Client: What strikes me first about this site is the target's very first residue, a methionine: the start of the chain is itself part of the binding surface. The target is a thiol-disulfide oxidoreductase DCC family protein from Bacteroidota, and the binder is a nanobody.
Target sequence: MNIVLFDGLCNFCNTTVLKIIKYDKRNQLKFSSLQSEFGKKMLKLHNMEEDDLSTIVFIKNDQDVYKETTAVIEIIKLLEGKPKILLIFRIMPQKIRDYFYRVFSRNRYKLFGKKDSCIMPPLEIRNKFIN
Starting nanobody: QVQLVESGGGLVQAGDSLRLSCAASGRTSSIYAMGWFRQAPGKERERVASIYILVDYIDYADSVKGRFTISRDNAKRTLYLQMNTLKPEDTAVYYCAAIYPRGPYYWGQGTQVTVSS

Here is the predicted structure of the unmutated complex.
């Protein structure tokens, strides 16, 4: 199973997850918020602490764990259509793109707002989310 | 580490039921997930059903939802797959798999399931 852990309190992250779902044509991805019981357990099982994570974690085939821009790239590889154009960012060295990612991530609440609780997904896609 | 042995495969007719078993031995106490995969001739191995033991979650492939049920007996260290309403497209070698956190998959030898029309 391919699992995307995301910040359920971040408006940008929730919007981005909905866009990812739109382009996951083969239904290869499941989603859980970092704030959910499932998300917390997954972080502990993969030896990741909450303070190491600010946005996105991708667990590919239950084996590989990716963070930051590498996680984004690995997710995009599974999508179909327009999002694949973003794979051009693989040209940039990982340390550089992760630096910009971290700057953006630290300011995500200030730029896009924060929720007090995780948003319930629309009924049609609710089965793609794990609580 | 963990060793897996499948059983229960065979030849059945469409609409029949079959139950696969996977006996686990060795180190079983920290297994993160167990599951069933299948591989039809000329196709890639695909996930059928998984049970995520340490996070208490079960997932099914869309093609088997409502027909197949995965379960586990902790006392017997056995994983089951109850396959109901079998179709010819379910014909494949079925593999039991287990994974530790961040570890590789561990596989059984596989058991053949053949569904004739």
């Amino acid at each position: 199973m391919n699992i995307v852990l995301f910040d359920g309190l971040c408006n940008f992250c929730n919007t981005t997850v909905l866009k990812i779902i739109k382009y996951d044509k083969r239904n290869q991805l499941k989603f859980s918020s970092l704030q959910s019981e499932f998300g917390k357990k997954m972080l502990k099982l993969h030896n990741m602490e909450e303070d190491d994570l600010s946005t996105i974690v991708f667990i590919k085939n239950d084996q590989d764990v990716y963070k930051e821009t590498t996680a984004v790239i690995e997710i995009i590889k599974l999508l179909e259509g327009k999002p694949k154009i973003l794979l051009i960012f693989r040209i940039m060295p990982q340390k550089i793109r992760d630096y910009f990612y971290r700057v953006f991530s630290r300011n995500r609440y200030k730029l896009f707002g924060k929720k007090d609780s995780c948003i319930m997904p629309p009924l049609e896609i609710r089965n793609k989310f794990i609580n | 580490q963990v060793q897996l042995v499948e059983s229960g495969g065979g030849l059945v007719q469409a609409g029949d039921s079959l139950r696969l078993s996977c006996a686990a031995s060795g180190r079983t106490s920290s297994i993160y997930a167990m599951g069933w995969f299948r591989q039809a001739p000329g196709k890639e191995r695909e996930r059928v059903a998984s049970i995520y033991i340490l996070v208490d979650y079960i997932d099914y492939a869309d093609s088997v939802k409502g027909r197949f049920t995965i379960s586990r007996d902790n006392a017997k260290r056995t994983l089951y797959l109850q396959m109901n309403t079998l179709k010819p497209e379910d014909t494949a070698v079925y593999y039991c798999a287990a994974i530790y956190p961040r570890g590789p998959y561990y596989w059984g030898q596989g058991t053949q399931v053949t569904v004739s029309s």

Consultant: That methionine, Met1, lies near a patch formed by Phe38, Lys41, Met42 and Leu45, with Asp62 and Gln63 close by. Nothing here was measured in a laboratory; the structures and the binding effects alike are computed predictions. Numbers run straight along each chain, not by an antibody scheme.

Client: Then take the starting design as the current lead. What happens with valine 55 to tyrosine in CDR2 and proline 104 to serine in CDR3?

Consultant: The pair is predicted to be strongly damaging, so the lead stays. In the lead, the binder's Val55 sits against the target's Phe38, Lys41 and Met42, while Pro104 only grazes Gln63. The variant has no reliable modelled placement, so its new contacts can't be read. Tyrosine's bulk may not fit where valine did, but the two mutations aren't separated.

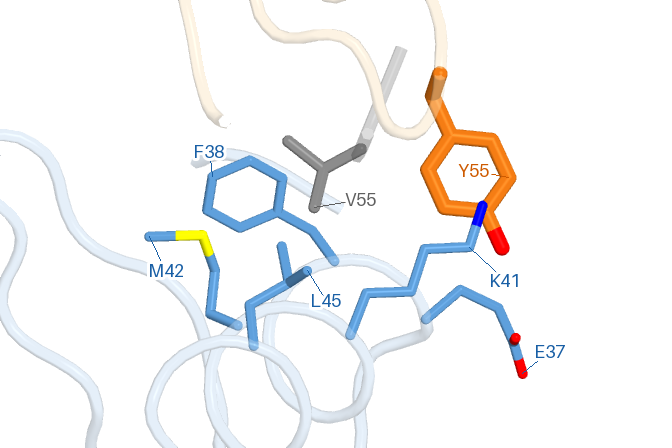
Valine 55 to tyrosine laid onto the earlier design's pose, with the old side chain gray, the new one orange, and target residues Glu37, Phe38, Lys41, Met42 and Leu45 blue. In every panel, a dashed line is a polar contact in that particular model; a bond that most other predictions lack is treated as absent in the text.

Client: What about valine 55 to proline together with tyrosine 57 to phenylalanine, both in CDR2?

Consultant: Predicted affinity decreases sharply, and neither mutation is kept. Val55 has the contacts I just described; Tyr57 rests on the target's Met1, Phe38 and Ile130. Phenylalanine keeps the ring and loses only the hydroxyl, which makes no listed bond to the target. Proline's rigid backbone could disturb the loop, but with no dependable pose that remains a guess.

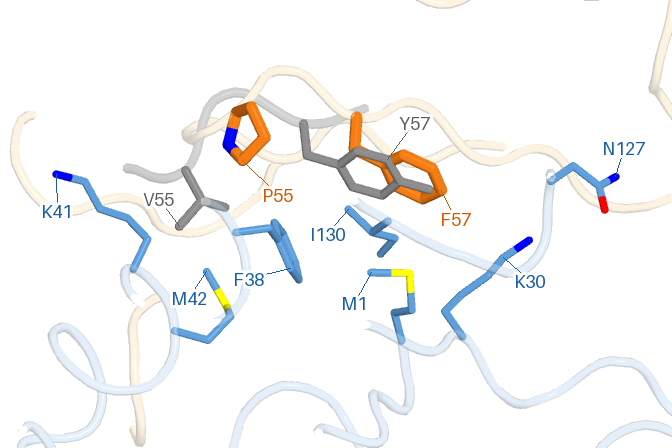
Tyrosine 57 to phenylalanine and valine 55 to proline, shown with target residues Met1, Lys30, Phe38, Lys41, Met42, Asn127 and Ile130.

Client: And leucine 54 to methionine in CDR2 with arginine 102 to isoleucine in CDR3?

Consultant: This one is predicted to destabilize the complex severely; the current lead is unchanged. Leu54 lies on the target's Leu45, and methionine is a similarly greasy replacement. Arg102 bonds through its side chain to the backbone of His46, and isoleucine can't form such a hydrogen bond. That loss is a plausible reason, though the pair is untested as singles and the variant's pose is unreliable.

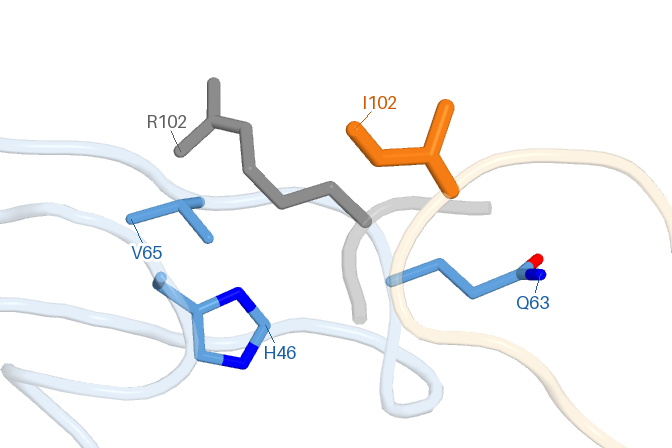
Arginine 102 to isoleucine, shown with target residues His46, Gln63 and Val65.

Client: Now alanine 33 to valine in CDR1 and glycine 103 to serine in CDR3.

Consultant: The predicted effect is positive, and both mutations join the current lead. Ala33 has no lasting contact with the target, whereas Val33 rests against Asp62. Residue 103 just brushes Gln63 before and after. Elsewhere, Tyr32 gains a side-chain hydrogen bond to the backbone of Asp62, while Tyr52 loses its bond to Met1's backbone and Arg102 loses its bond to His46's. Valine's extra bulk may help fill space, but the credit belongs to the pair.

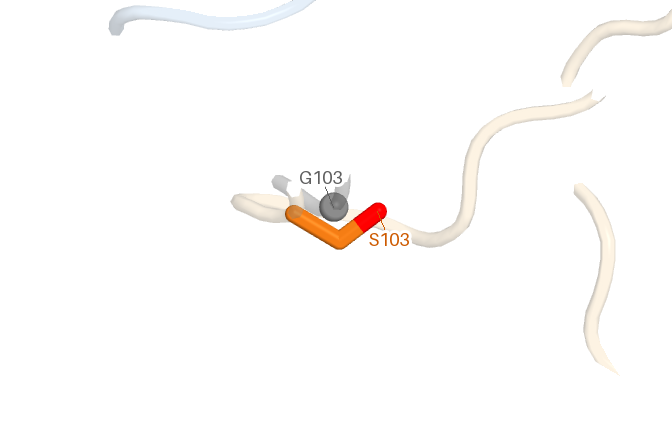
Glycine 103 to serine, with no target residue close enough to be drawn.

Client: On that new lead, how does leucine 54 to lysine fare?

Consultant: It is predicted to be advantageous, and Lys54 is carried forward. Leucine and lysine both lie on the target's Leu45, so the contacts don't account for the gain. What they do show is that the swap costs little there, perhaps because lysine's long carbon chain can still cover a greasy neighbor.

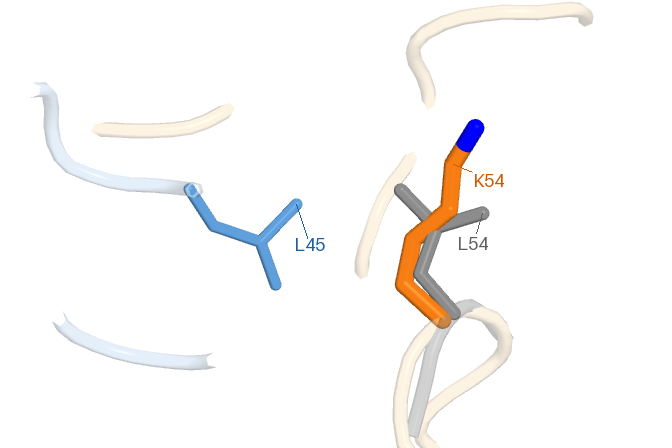
Leucine 54 to lysine, shown with target residue Leu45.

Client: What if tyrosine 52 becomes glycine and tyrosine 57 becomes isoleucine?

Consultant: The pair is predicted to diminish binding greatly, so neither is adopted. Tyr52 covers Met1 and Asp62 and hydrogen-bonds to Asp62; Tyr57 covers Met1, Phe38 and Ile130. Glycine has no side chain to do any of this, and isoleucine has no ring. Losing two aromatic side chains at once is the likely problem, although the model gives no trustworthy pose and can't divide the blame.

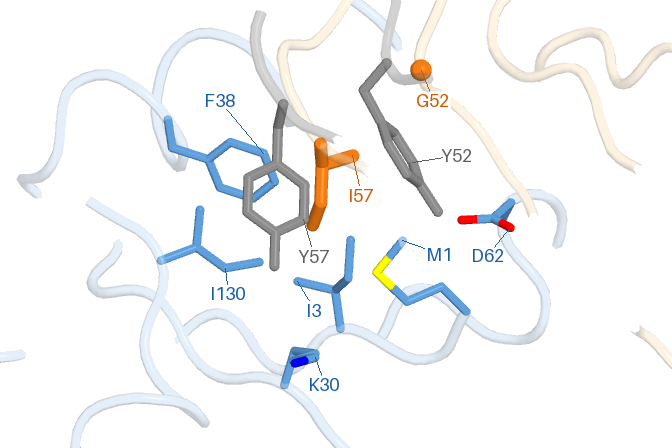
Tyrosine 57 to isoleucine and tyrosine 52 to glycine, shown with target residues Met1, Ile3, Lys30, Phe38, Asp62 and Ile130.

Client: Try tyrosine 57 to valine with proline 101 to tyrosine in CDR3.

Consultant: Here too the predicted effect is strongly negative, and the lead keeps Tyr57 and Pro101. The first gives up a ring that lies over Met1, Phe38 and Ile130. The second replaces a compact proline, seated on Leu45, with something much larger. Either change could be responsible, and without a confident pose the model doesn't say which.

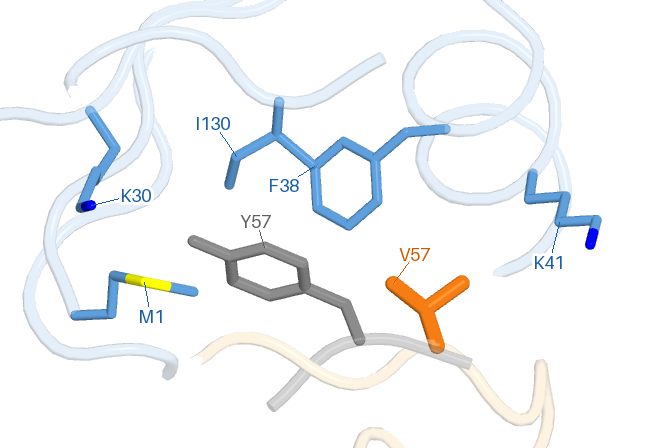
Tyrosine 57 to valine, shown with target residues Met1, Lys30, Phe38, Lys41 and Ile130.

Client: Then isoleucine 99 to threonine and proline 104 to serine, both in CDR3?

Consultant: The pair is predicted to be tolerated, with no clear change in affinity, so the lead stays as it is. Ile99 sits on Gln63, while Thr99 only skims Asp62; residue 104 has a marginal contact with Gln63 either way. Meanwhile Tyr105 trades its hydrogen bond to Asn61's backbone for one to Asp62, and settles against that residue. The exchange may roughly balance out.

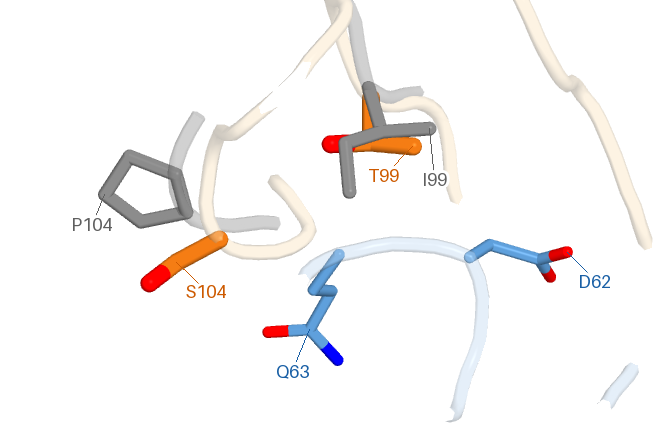
Isoleucine 99 to threonine and proline 104 to serine, shown with target residues Asp62 and Gln63.

Client: Serine 29 to aspartate, in CDR1?

Consultant: Predicted affinity is essentially unchanged, and Ser29 is retained. Neither side chain holds a lasting contact with the target, so even adding a negative charge has little to act on directly.

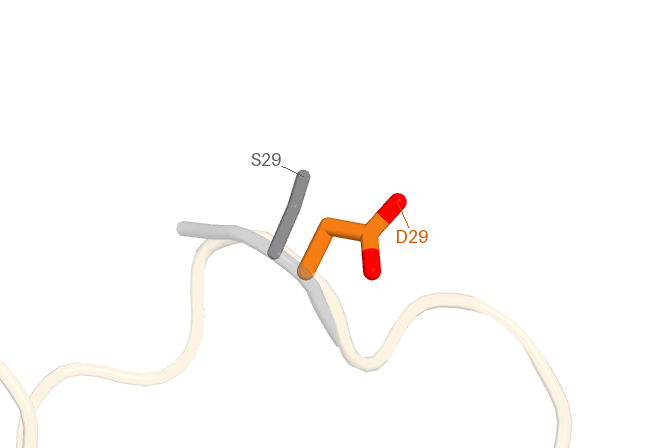
Serine 29 to aspartate, with no target residue close enough to be drawn.

Client: What about reversing the charge at the newly placed lysine, with lysine 54 to aspartate?

Consultant: This is also predicted to be tolerated, neither better nor worse in any clear way, and Lys54 remains. Lysine lies on Leu45; the shorter aspartate makes only slight contact with Leu45 and Lys41. A positive charge therefore doesn't seem essential here, and the position looks forgiving of polar side chains.

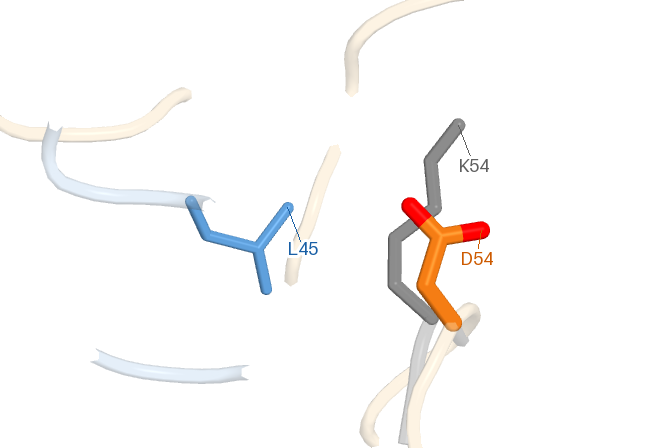
Lysine 54 to aspartate, shown with target residue Leu45.

Client: And tyrosine 105 to glutamine, in CDR3?

Consultant: It is predicted to diminish binding, so Tyr105 stays. The tyrosine bonds to Asn61's backbone and lies on Gln63. Glutamine still lies on Gln63 and hydrogen-bonds to it, but the bond to Asn61 goes, as does Ile99's contact with Gln63. The new polar bond apparently doesn't make up for the lost aromatic ring.

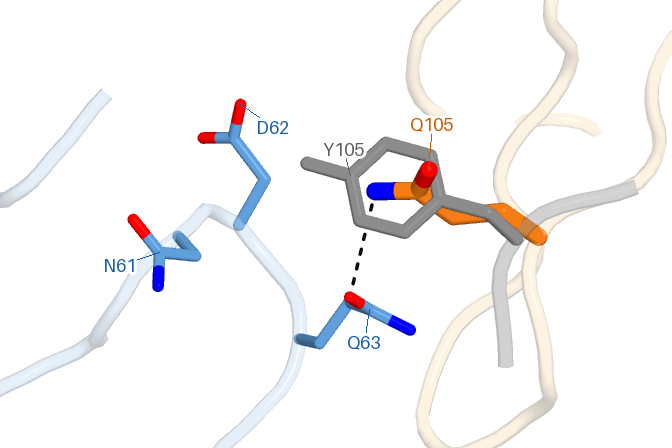
Tyrosine 105 to glutamine, shown with target residues Asn61, Asp62 and Gln63.

Client: Next, tyrosine 32 to aspartate, in CDR1.

Consultant: This mutation is predicted to be severely damaging, and it is dropped. Tyr32 spreads over Met42, Leu45, His46 and Asp62, and its side chain bonds to Asp62's backbone. Asp32 keeps only the contact with Leu45. Ser103's backbone gains a bond to Gln63, while Ile99 comes away from that residue. Since this is a single mutation, the predicted loss does trace to position 32, most likely to the missing aromatic bulk and hydrogen bond.

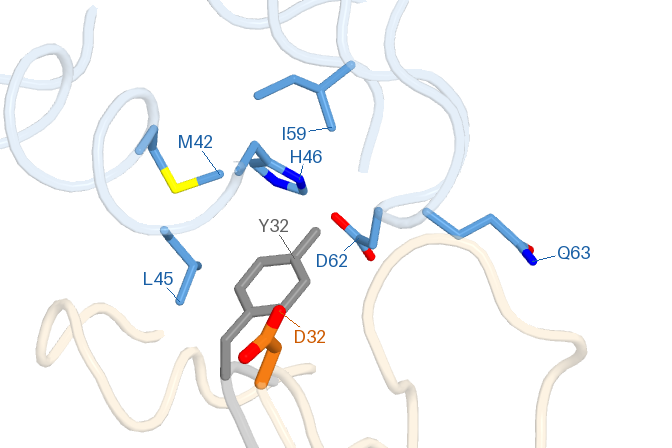
Tyrosine 32 to aspartate, shown with target residues Met42, Leu45, His46, Ile59, Asp62 and Gln63.

Client: Does tyrosine 52 to valine, on its own, behave differently?

Consultant: No, it is predicted to destabilize the complex by a wide margin, and Tyr52 is kept. The tyrosine covers Met1 and Asp62 and hydrogen-bonds to Asp62; valine makes only faint contact with Met1 and Met42. Tyr32's bond to Asp62's backbone disappears as well. Valine is probably too small, and it can't supply the hydrogen bond.

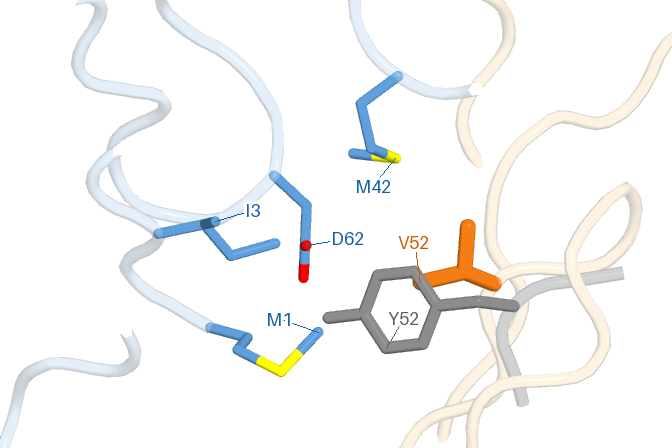
Tyrosine 52 to valine, shown with target residues Met1, Ile3, Met42 and Asp62.

Client: How about arginine 102 to lysine with serine 103 to arginine?

Consultant: Predicted affinity decreases, and the lead is unaltered. Arg102 lies on Val65 in the current lead. Lys102 gives that up for a backbone-to-backbone hydrogen bond with Gln63, and Arg103's backbone also bonds to Gln63. Tyr32's bond to Asp62's backbone and Ile99's contact with Gln63 are both lost. Lysine keeps the positive charge, so charge alone may not be enough at 102, though the bulky Arg103 could equally be at fault.

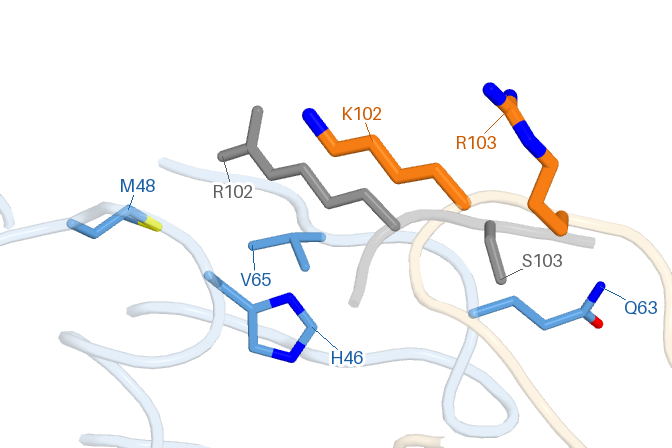
Arginine 102 to lysine and serine 103 to arginine, shown with target residues His46, Met48, Gln63 and Val65.

Client: Consider two conservative changes in CDR2: tyrosine 52 to phenylalanine and aspartate 59 to glutamate.

Consultant: Conservative or not, together they are predicted to be strongly damaging, and neither is kept. Phe52 still covers Met1 and Asp62 and adds Ile3, but it loses the hydrogen bond to Asp62. Glu59 keeps both the contact with Met1 and the salt bridge with Lys30. Residues 102 and 103 gain backbone bonds to Gln63, as Ile99 leaves it. The missing hydroxyl is the clearest suspect, but it isn't tested alone.

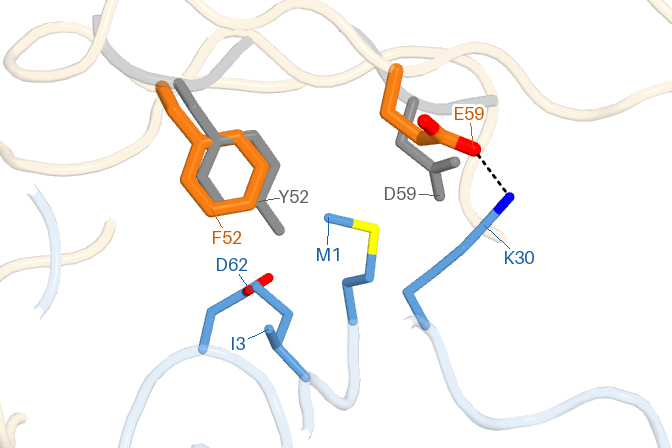
Tyrosine 52 to phenylalanine and aspartate 59 to glutamate, shown with target residues Met1, Ile3, Lys30 and Asp62.

Client: Then isoleucine 99 to phenylalanine and tyrosine 105 to arginine, in CDR3?

Consultant: The predicted effect is negative, so both original residues stay. Phe99 moves from Gln63 to Asp62. Arg105 keeps the bond to Asn61's backbone and gains one to Gln63, yet no longer lies against Gln63. Ser103's backbone also bonds to Gln63, while Val33 loses Asp62. As with glutamine at 105, extra hydrogen bonding doesn't appear to replace the ring, but Phe99 may share the blame.

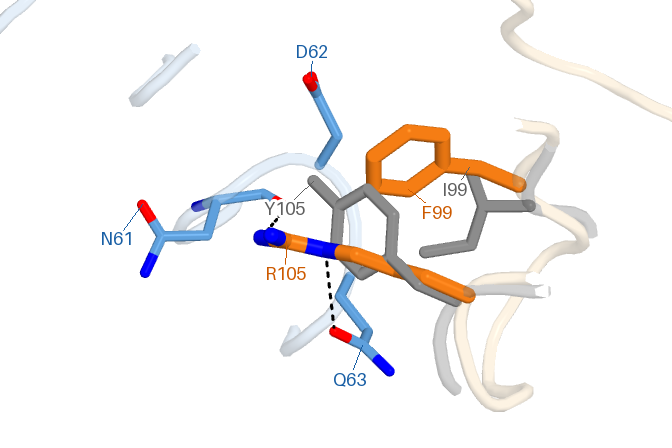
Tyrosine 105 to arginine and isoleucine 99 to phenylalanine, shown with target residues Asn61, Asp62 and Gln63.

Client: And tyrosine 32 to valine with tyrosine 52 to methionine?

Consultant: This variant is predicted to be damaging, and the lead holds. Val32 keeps only Leu45, losing the wider contact and the bond to Asp62's backbone. Met52 covers Met1, Ile3 and Phe38 but gives up Asp62. Arg102 gains a backbone-to-backbone bond with Gln63. Greasy replacements seem unable to stand in for two tyrosines that also hydrogen-bond. Oddly, the predicted loss is smaller than for aspartate 32 or valine 52 alone, and the contacts don't explain why.

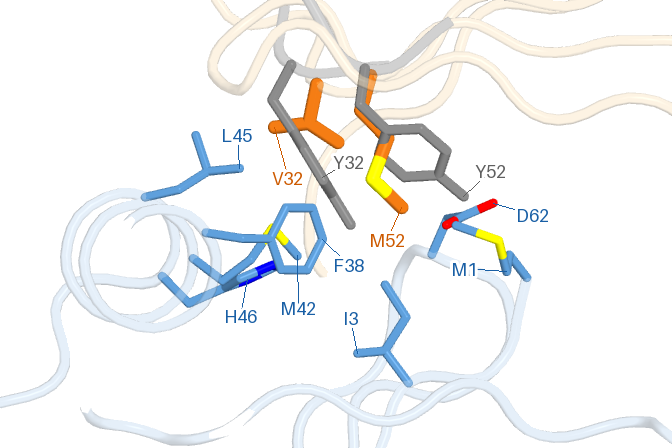
Tyrosine 52 to methionine and tyrosine 32 to valine, shown with target residues Met1, Ile3, Phe38, Met42, Leu45, His46 and Asp62.

Client: What do isoleucine 99 to alanine and tyrosine 100 to glutamate do in CDR3?

Consultant: Together they are predicted to boost binding, and both enter the lead. Ile99 gives up Gln63, and Ala99 and Glu100 each touch Asp62 only lightly. Tyr105 loses its bond to Asn61's backbone. In return, Tyr52 reaches Ile3 and Met42, and Arg102 gains a backbone-to-backbone bond with Gln63. The smaller alanine may let the neighboring contacts settle, but the pair's gain can't be assigned to either mutation.

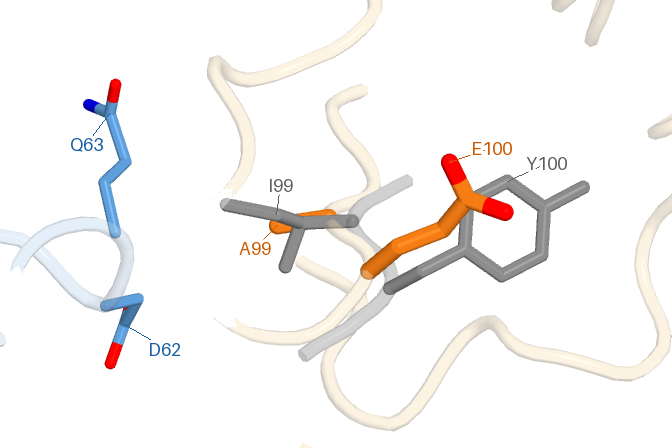
Isoleucine 99 to alanine and tyrosine 100 to glutamate, shown with target residues Asp62 and Gln63.

Client: So which design comes out best overall?

Consultant: That variant does. It combines valine 33, lysine 54, alanine 99, glutamate 100 and serine 103, and is predicted to bind far better than the start, though its modelled interface is only moderately confident.
Final nanobody: QVQLVESGGGLVQAGDSLRLSCAASGRTSSIYVMGWFRQAPGKERERVASIYIKVDYIDYADSVKGRFTISRDNAKRTLYLQMNTLKPEDTAVYYCAAAEPRSPYYWGQGTQVTVSS

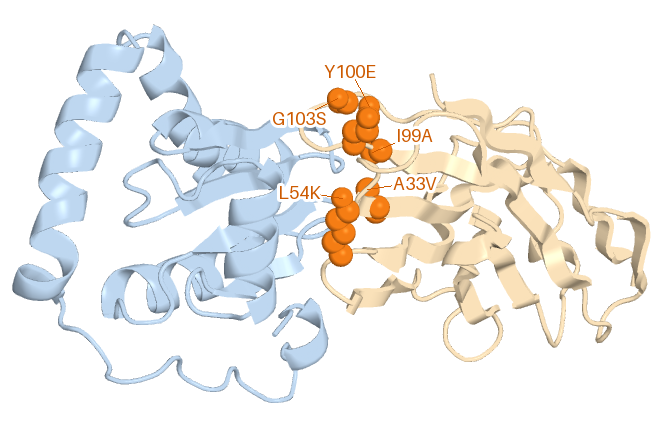
The whole final complex, with the target pale blue, the binder pale orange, and the side chains that differ from the start as orange spheres.

Client: What, then, does this target want from a binder?

Consultant: Above all, the predictions favor tyrosines at 32 and 52. Tyr32 covers Met42, Leu45 and His46 and bonds to Asp62's backbone; Tyr52 covers Met1 and bonds to Asp62 itself. Every replacement tried at either position, alone or paired, is predicted to hurt. Tyr105 also looks worth keeping for its ring, since glutamine alone is predicted to weaken binding.

Client: And the rest of the surface?

Consultant: Keep Val55 against Phe38, Lys41 and Met42, and Tyr57 over Met1, Phe38 and Ile130. Arg102, near His46 and Val65, also seems best left alone. Those three are less certain, because they are changed only in pairs. Asp59 offers a negative charge to Lys30; glutamate preserves that salt bridge, but its own effect is unresolved.

Client: Where is there freedom, and what should I avoid?

Consultant: Position 54, beside Leu45, accepts lysine or aspartate about equally in the predictions. Small residues at 99 look acceptable, and valine 33 with serine 103 is a favorable pair. Avoid trading the key tyrosines for small, charged or merely greasy side chains, and don't count on a new hydrogen bond to repay a lost aromatic surface.